# Editing a nanobody against an NLI interacting factor-like phosphatase

The target is an NLI interacting factor-like phosphatase from Micromonosporaceae.

Target sequence: MTALPPIWLLDVDGVLNVTSPAWGGVPDRHQVWSAADSYAYRFCWAPGLIDRIHDLHRDGVVEVVWCTTWCAEADLLERLWALPALRRAFTAPFRDAEASAAKLAAARQVLADGRRLVWTDDLEVPTGGPVYDELTAHGRALLIRPATSHGLRRRHLNEIEIFARNPSTGDA

Starting nanobody, numbered sequentially rather than by an antibody scheme: QLQLVESGGGLVQAGGSMRLSCAASRNIANYLVGWHRQAPGKQRELVAKIEGSSTDYADSVKGRFTISRDNTKNTVYLQMNSLKVEDTAVYYCAAGPGLFKFRYWGQGTQVTVSS

A model of the two together, with the target as the first chain:
């Protein structure tokens, strides 16, 4: 029997869509029309990062789940990035405080369901304190808070792959 | 951390006017700022937005609503004229740097238009 991969709760803005991708290579840029906001957002991302995430998901190393204020419109991103239809942690568009609560609830639900957690979010991932201690208490969570302007780096993806491929590392 | 506080809502008769204010805790001159509204039982909708000198409006409010900005006061306004009962909603101010979906939201102000 093969252990289930961790659930990777993946944010978009400040994680994938950033001003200065720190992945390397030439960034791609494209406008994404949001019907909800009646606004064309000027996306900038590293195509190599997207490809790497897709590979890890396709190969069953992780299970990627959108955890983002883009959830209700994430089909636009799946088309933009040639990703499969991914699960969404929530479906309703939320205001700032409601989105933060929904994201934390999703992280807790992953652990409550007995799955290992990867959580990448430039704002919502705790860096210490009681919530951090709760989520990391049993070595079943990897929490990554990238710099908003740069998003995920190659080292973050390396950490995620190592975590995902080593499900029984013992006590944290 | 950017904080937004809406004010200016209340009760108004149809055909009347009202001005909403959105005061920001710091400079938002380079931000995309939007006014959204949510009527009972309906989804939230963007009604007006401003980015730099560029403004845009939902079709339902064009010609009646005007968004403007006073950068010396870190404040964005929504002037609502010729109000209709259909304009009754909680109005929310939202702001973001234009690359990202709106990250900062106020708590909302109620506008009630009576016939």
């Amino acid at each position: 029997m093969t252990a289930l991969p961790p659930i990777w709760l993946l944010d978009v803005d400040g994680v994938l869509n950033v001003t200065s991708p720190a992945w390397g290579g030439v960034p791609d840029r494209h406008q994404v029309w949001s019907a909800a906001d009646s606004y064309a957002y000027r996306f900038c991302w590293a195509p190599g990062l997207i490809d790497r995430i897709h590979d890890l998901h396709r190969d069953g190393v992780v299970e990627v789940v959108w955890c983002t204020t883009w959830c209700a419109e994430a089909d636009l991103l799946e088309r933009l990035w040639a990703l499969p239809a991914l699960r969404r942690a929530f479906t309703a568009p939320f205001r700032d405080a409601e989105a933060s609560a929904a994201k934390l609830a999703a992280a807790r639900q992953v652990l409550a369901d007995g799955r290992r957690l990867v959580w990448t979010d430039d704002l919502e991932v705790p860096t210490g304190g009681p919530v951090y201690d709760e989520l990391t208490a049993h070595g079943r969570a990897l929490l990554i808070r990238p710099a908003t302007s740069h998003g995920l780096r190659r080292r973050h993806l390396n950490e995620i792959e190592i975590f995902a491929r080593n499900p029984s590392t013992g006590d944290a | 951390q950017l904080q937004l506080v809406e004010s200016g809502g209340g009760l108004v008769q149809a055909g009347g006017s009202m001005r909403l204010s959105c005061a920001a805790s710091r400079n938002i001159a380079n931000y995309l700022v939007g006014w959204h509204r949510q009527a009972p039982g309906k989804q939230r909708e963007l009604v007006a937005k401003i980015e730099g000198s560029s403004t845009d409006y939902a079709d339902s409010v064009k010609g009646r609503f005007t968004i403007s900005r006073d950068n010396t006061k870190n404040t964005v306004y929504l002037q609502m004229n010729s109000l209709k009962v259909e304009d009754t909603a909680v109005y929310y101010c939202a702001a973001g740097p234009g690359l990202f979906k709106f990250r900062y939201w106020g708590q909302g102000t109620q506008v009630t238009v009576s016939s």

All structures and binding effects here are computed, not measured.

## Candidate 1: D56N, F100L, K101R

In the binder's CDR3 loop, F100 rests against target D13, G14 and T148. Binder K101 forms salt bridges with target D37 and E73, hydrogen-bonds to D13 and S34, and lies against Y41, T69 and W70. In CDR2, D56 has no stable contact. If we introduce D56N, F100L and K101R, should we expect improvement?

Prediction: No, expect a steep decline. The starting design remains the incumbent, the best so far.

N56 grazes target S38, and R101 keeps both salt bridges but leaves Y41. L100 touches target D13 and N17, giving up G14 and T148. Lost packing may contribute.

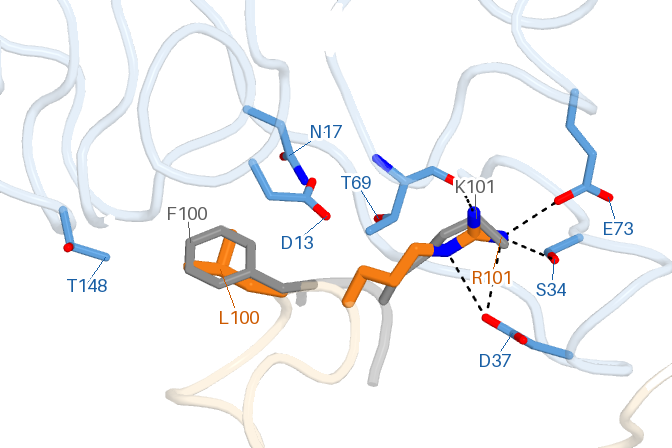
K101R and F100L near target D13, N17, D37 and E73, with old side chains gray, new ones orange and target residues blue. Each close-up shows one of several predicted models, with close polar atoms joined by dashes; a bond that most other predictions lack is treated as absent in the text.

## Candidate 2: F100L, K101R

These edits again replace the ring beside target G14 and the lysine between target D37 and E73. Does this version bind better than the incumbent?

Prediction: No, binding declines.

L100 touches only target N17, and the backbone hydrogen bonds from binder L99 to target N17 and from position 101 to target D13 disappear. The loop may sit less well. The milder decline suggests that D56N adds harm in candidate 1.

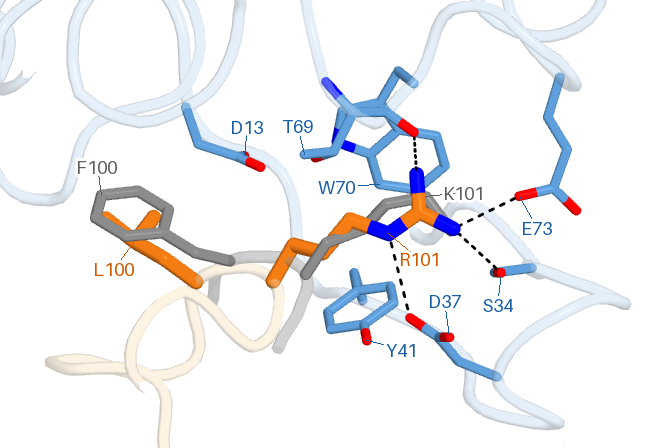
K101R and F100L with target D13, D37, Y41, W70 and E73.

## Candidate 3: K49V, L99G

K49, in CDR2, touches target Y39 and hydrogen-bonds to the S38 backbone. L99, in CDR3, lies along target N17, V18 and T19. Are K49V and L99G expected to increase affinity?

Prediction: Yes, an increase is expected. Both edits enter the incumbent.

V49 still meets target Y39, and G99 keeps only the backbone hydrogen bond to target N17. The reduced contacts do not explain the gain. Glycine may relax the loop, or valine may avoid the cost of partly burying a charge.

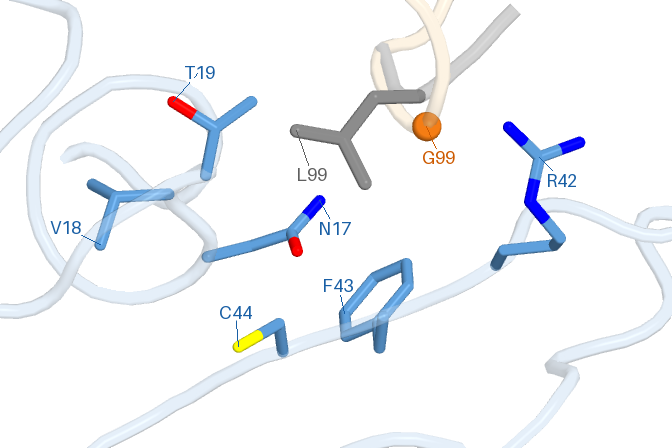
L99G beside target N17, V18, T19 and R42.

## Candidate 4: F100N

Binder F100 now covers target D13, G14, N17, V18 and T148. Suppose we swap in asparagine. Would that be an upgrade for binding?

Prediction: No, more of a wash. The incumbent keeps F100.

N100 touches target D13 and hydrogen-bonds to the N17 backbone, while binder P97 reaches target T148. These contacts may offset the missing ring.

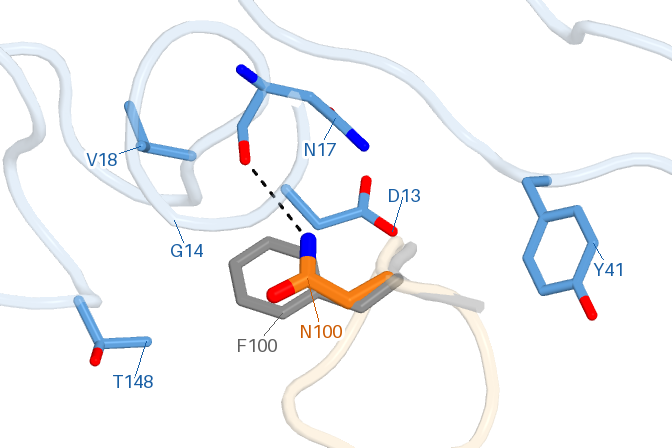
F100N among target D13, G14, N17 and T148.

## Candidate 5: F100P

Proline replaces the same ring, which lies over target D13 and its neighbors. Does the F100P variant bind more tightly than the incumbent?

Prediction: No, binding is much weaker.

P100 touches only target D13. Binder G99 loses its bond to target N17, and binder K101 loses target S34 and D37. Although some contacts form elsewhere, proline's rigid backbone probably misplaces its neighbors.

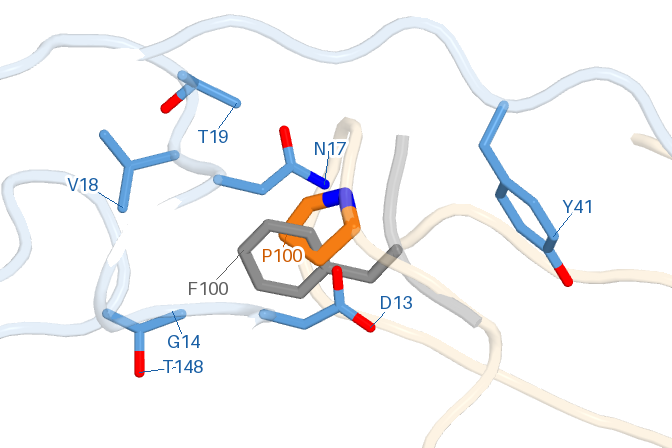
F100P with target D13, N17, V18 and T148.

## Candidate 6: F100K, K101I

Binder F100 covers the patch around target G14, while binder K101 pairs with target D37 and E73. Is binding worse or better with F100K and K101I?

Prediction: Far worse.

No reliable pose emerges, so the new contacts are unknown. Isoleucine cannot form salt bridges, a plausible cause, but F100K may also contribute.

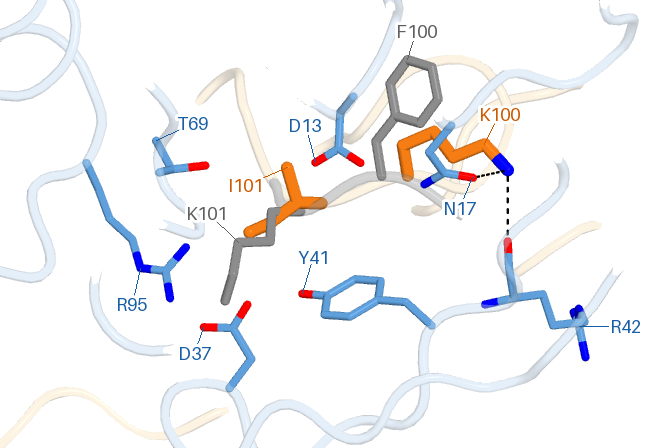
F100K and K101I with target D13, N17, D37 and Y41.

## Candidate 7: F100P, K101R

Binder F100 reaches from target D13 to T148, and binder K101 hydrogen-bonds to target D13 and S34. If we introduce F100P and K101R, should the binder improve?

Prediction: No, expect a large decline.

R101 pairs with target D37 and E73 but lacks both of those hydrogen bonds. P100 touches target D13 and N17, and binder G99 again loses its backbone bond. Given candidate 5, proline is the likelier cause.

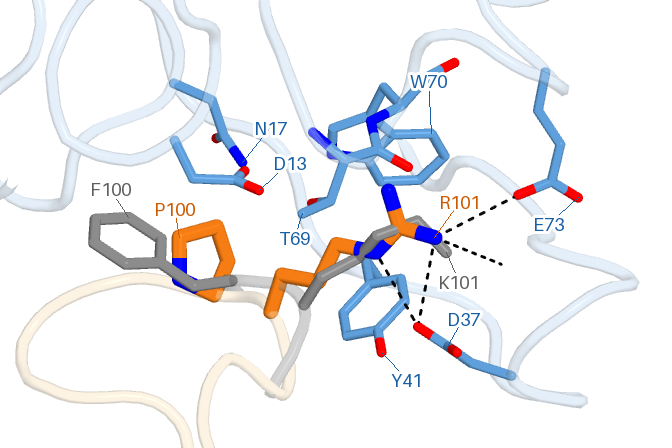
K101R and F100P near target D13, N17, D37 and E73.

## Candidate 8: L32V

L32, in CDR1, leans on target Y39. Compared with the incumbent, does the L32V version have improved binding?

Prediction: No, binding is on a par. L32 stays.

The shorter valine hardly reaches target Y39, suggesting that this particular contact contributes little.

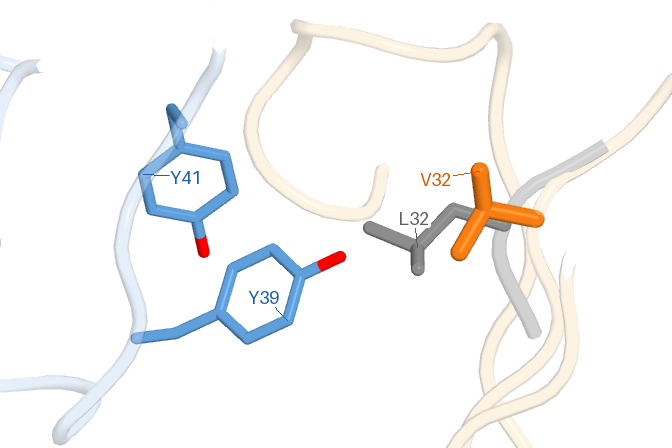
L32V beside target Y39 and Y41.

## Candidate 9: L32P, V49K, F100N

Binder L32 and V49 both touch target Y39, and binder F100 covers the patch around target N17. Are L32P, V49K and F100N expected to raise affinity?

Prediction: No, a large decrease is expected.

The nanobody adopts a different pose, in which none of the new residues holds a lasting contact. F100N alone is neutral, so suspicion falls on the proline, the restored lysine or the combination.

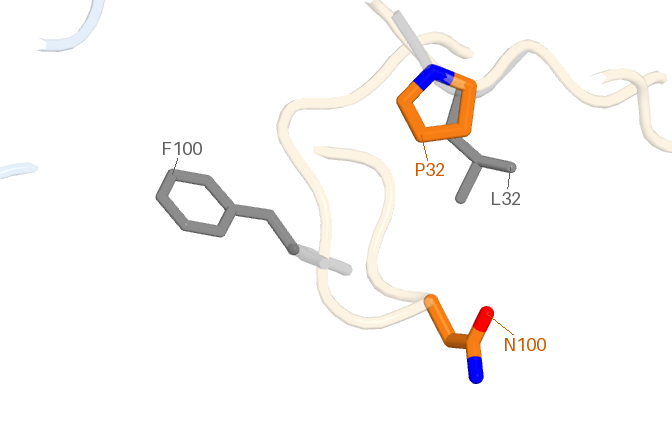
F100N and L32P, with the old binder laid onto the new pose and no target residue near enough to draw.

## Candidate 10: E51D, F100R

E51, in CDR2, forms a salt bridge with target R42, and binder F100 sits against target D13 and its neighbors. Would swapping in E51D and F100R upgrade binding?

Prediction: No, a severe downgrade.

The pose is too uncertain to assign contacts. Aspartate may fall short of target R42, or arginine may fit poorly at binder position 100.

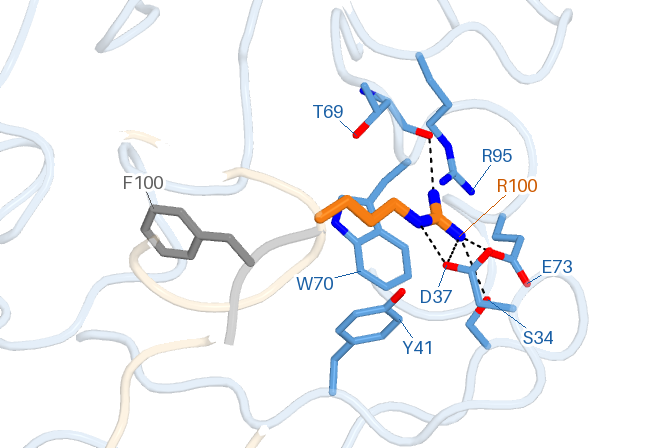
F100R with target D37, Y41, W70 and E73.

## Candidate 11: G98Y, F100D, R103G

In CDR3, G98 skims target T19 and F100 lies against target D13. Binder R103 pairs with target D122, hydrogen-bonds to the D13 backbone and rests on L123. Does the variant with G98Y, F100D and R103G bind more tightly?

Prediction: No, binding is weaker.

Y98 only brushes target T148, and D100 puts a negative charge beside target D13. G103 trades arginine's contacts for a backbone bond to target D96. Repulsion and the lost salt bridge are both plausible causes.

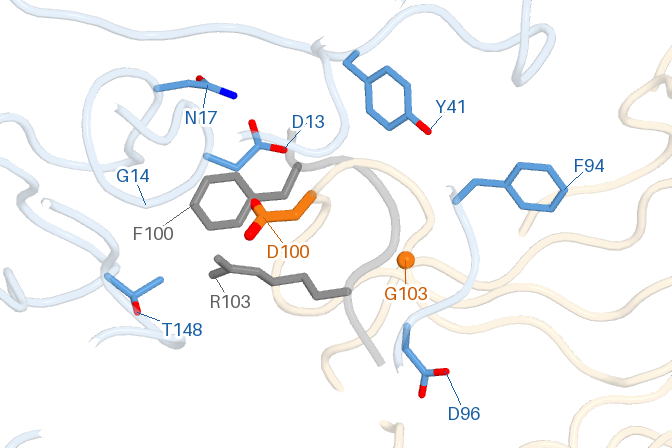
F100D and R103G near target D13, N17, D96 and T148.

## Candidate 12: D56N, G98T, K101R

Binder D56 has no regular partner, G98 skims target T19, and K101 bridges target D37 and E73. Is binding worse or better with D56N, G98T and K101R?

Prediction: Better. All three edits join the incumbent.

N56 lightly touches target Y39, and T98 grazes target T19 and R42. R101 preserves lysine's salt bridges and hydrogen bonds and adds a bond to the target T69 backbone, while binder L32 gains target Y41. Arginine's broad charged tip may suit this acidic, aromatic pocket when the surrounding loop allows, though the edits share the credit.

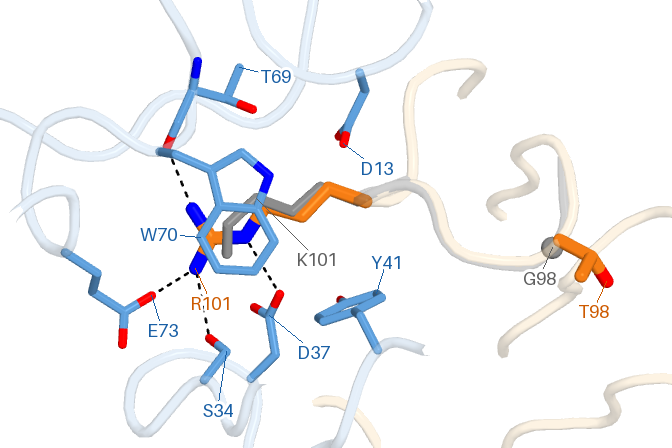
K101R and G98T with target S34, D37, T69 and E73.

## Candidate 13: F100Y

In this incumbent, F100 contacts target D13, G14, V18 and T148. If we introduce F100Y, should we expect improvement?

Prediction: No, expect no meaningful change. The incumbent stands.

Y100 adds contact with target N17 and T19 and hydrogen-bonds to the T19 and T148 backbones. Those bonds may merely repay the cost of taking the hydroxyl out of water.

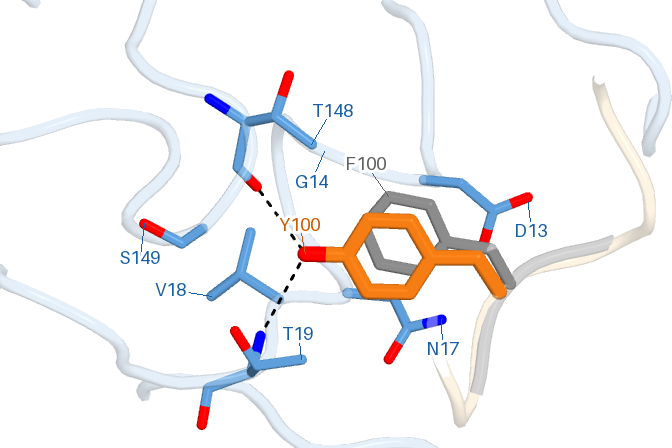
F100Y among target D13, N17, T19 and T148.

## Candidate 14: R103L

Binder R103 engages target D122, L123 and the D13 backbone. Does the R103L version bind better than the incumbent?

Prediction: No, binding declines sharply.

L103 makes only glancing contact with target D96 and L123. Leucine can supply neither the salt bridge nor the hydrogen bond, which likely explains the loss.

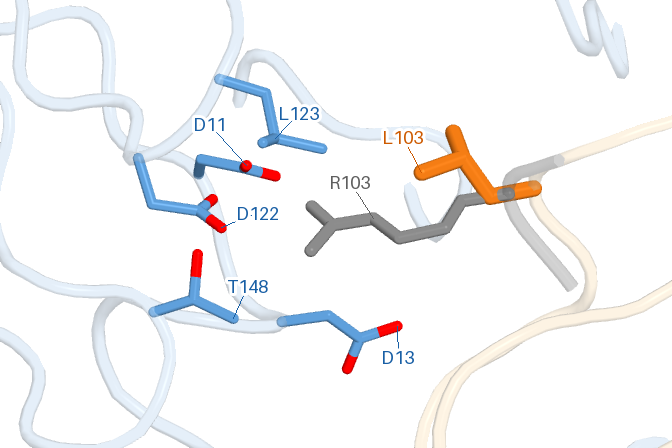
R103L near target D11, D13, D122 and L123.

## Candidate 15: F100L

Binder F100 still rests on target D13, G14, V18 and T148. Is F100L expected to increase affinity?

Prediction: Yes, an increase is expected. The incumbent takes L100.

Leucine nestles against target D13, N17 and V18. F100L and K101R together fare poorly in candidates 1 and 2, so context appears to matter. Perhaps the loop carrying T98 and G99 seats leucine better.

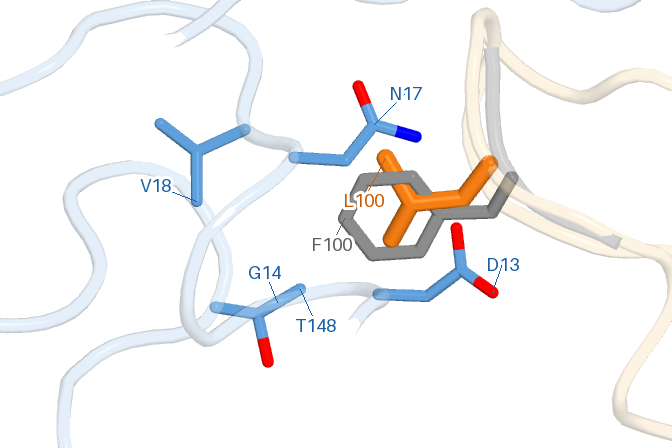
F100L with target D13, G14, N17, V18 and T148.

## Candidate 16: V49K, R101K

Binder V49 touches target Y39, and binder R101 bonds with target D13, S34, D37, T69 and E73. Suppose we restore both lysines. Would binding get an upgrade?

Prediction: No, a major downgrade.

K49 hydrogen-bonds to target Y39, while binder E51 loses its own bond to that tyrosine. K101 lacks the salt bridge to target E73 and the hydrogen bonds to S34 and T69. Either edit could be responsible.

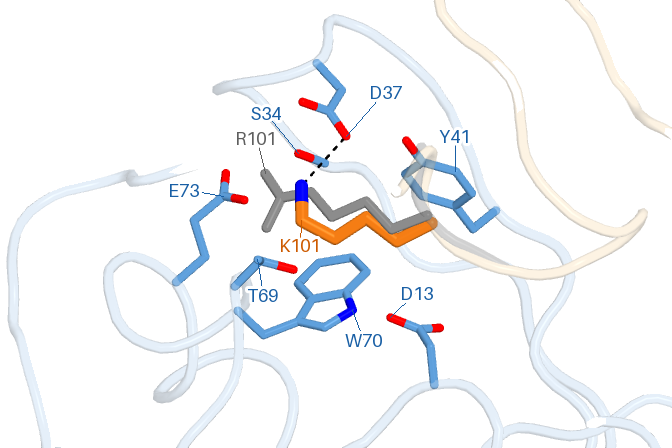
R101K among target S34, D37, T69, W70 and E73.

## The best design

Candidate 15 carries K49V, D56N, G98T, L99G, F100L and K101R, and is predicted to bind far better than the starting nanobody.

Final sequence: QLQLVESGGGLVQAGGSMRLSCAASRNIANYLVGWHRQAPGKQRELVAVIEGSSTNYADSVKGRFTISRDNTKNTVYLQMNSLKVEDTAVYYCAAGPTGLRFRYWGQGTQVTVSS

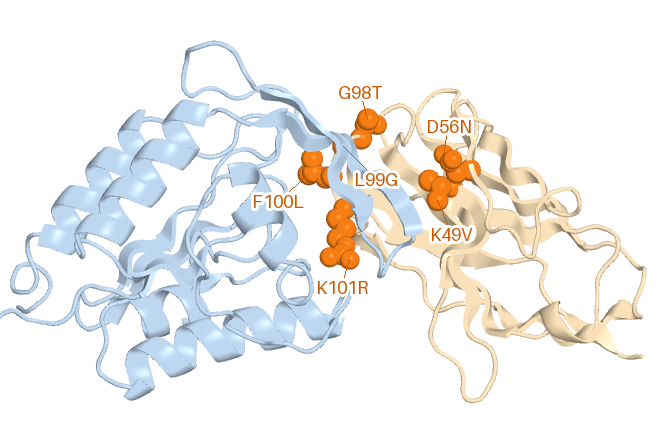
The whole final complex, with the target pale blue, the binder pale orange and side chains that differ from the start as orange spheres.

## What this target wants from a binder

The predictions favor positive CDR3 side chains facing the target's acids: R101 at target D37 and E73, and R103 at target D122. Only R103 is tested by a lone edit. At binder position 100, they favor leucine once the other retained edits are present, while asparagine and tyrosine each match phenylalanine where tried. Glycine at 99 suffices for the backbone bond to target N17.

Around this core, the favored design places nonpolar L32, L46 and V49 against target Y39, E51 against target R42, F102 against target Y41, and W105 against target R95 and D96.

The predictions argue most directly against proline at binder position 100 and leucine at 103. Charged residues at 100, isoleucine at 101, proline at 32 and a return to lysine at 49 also look unfavorable, though only combined edits test them.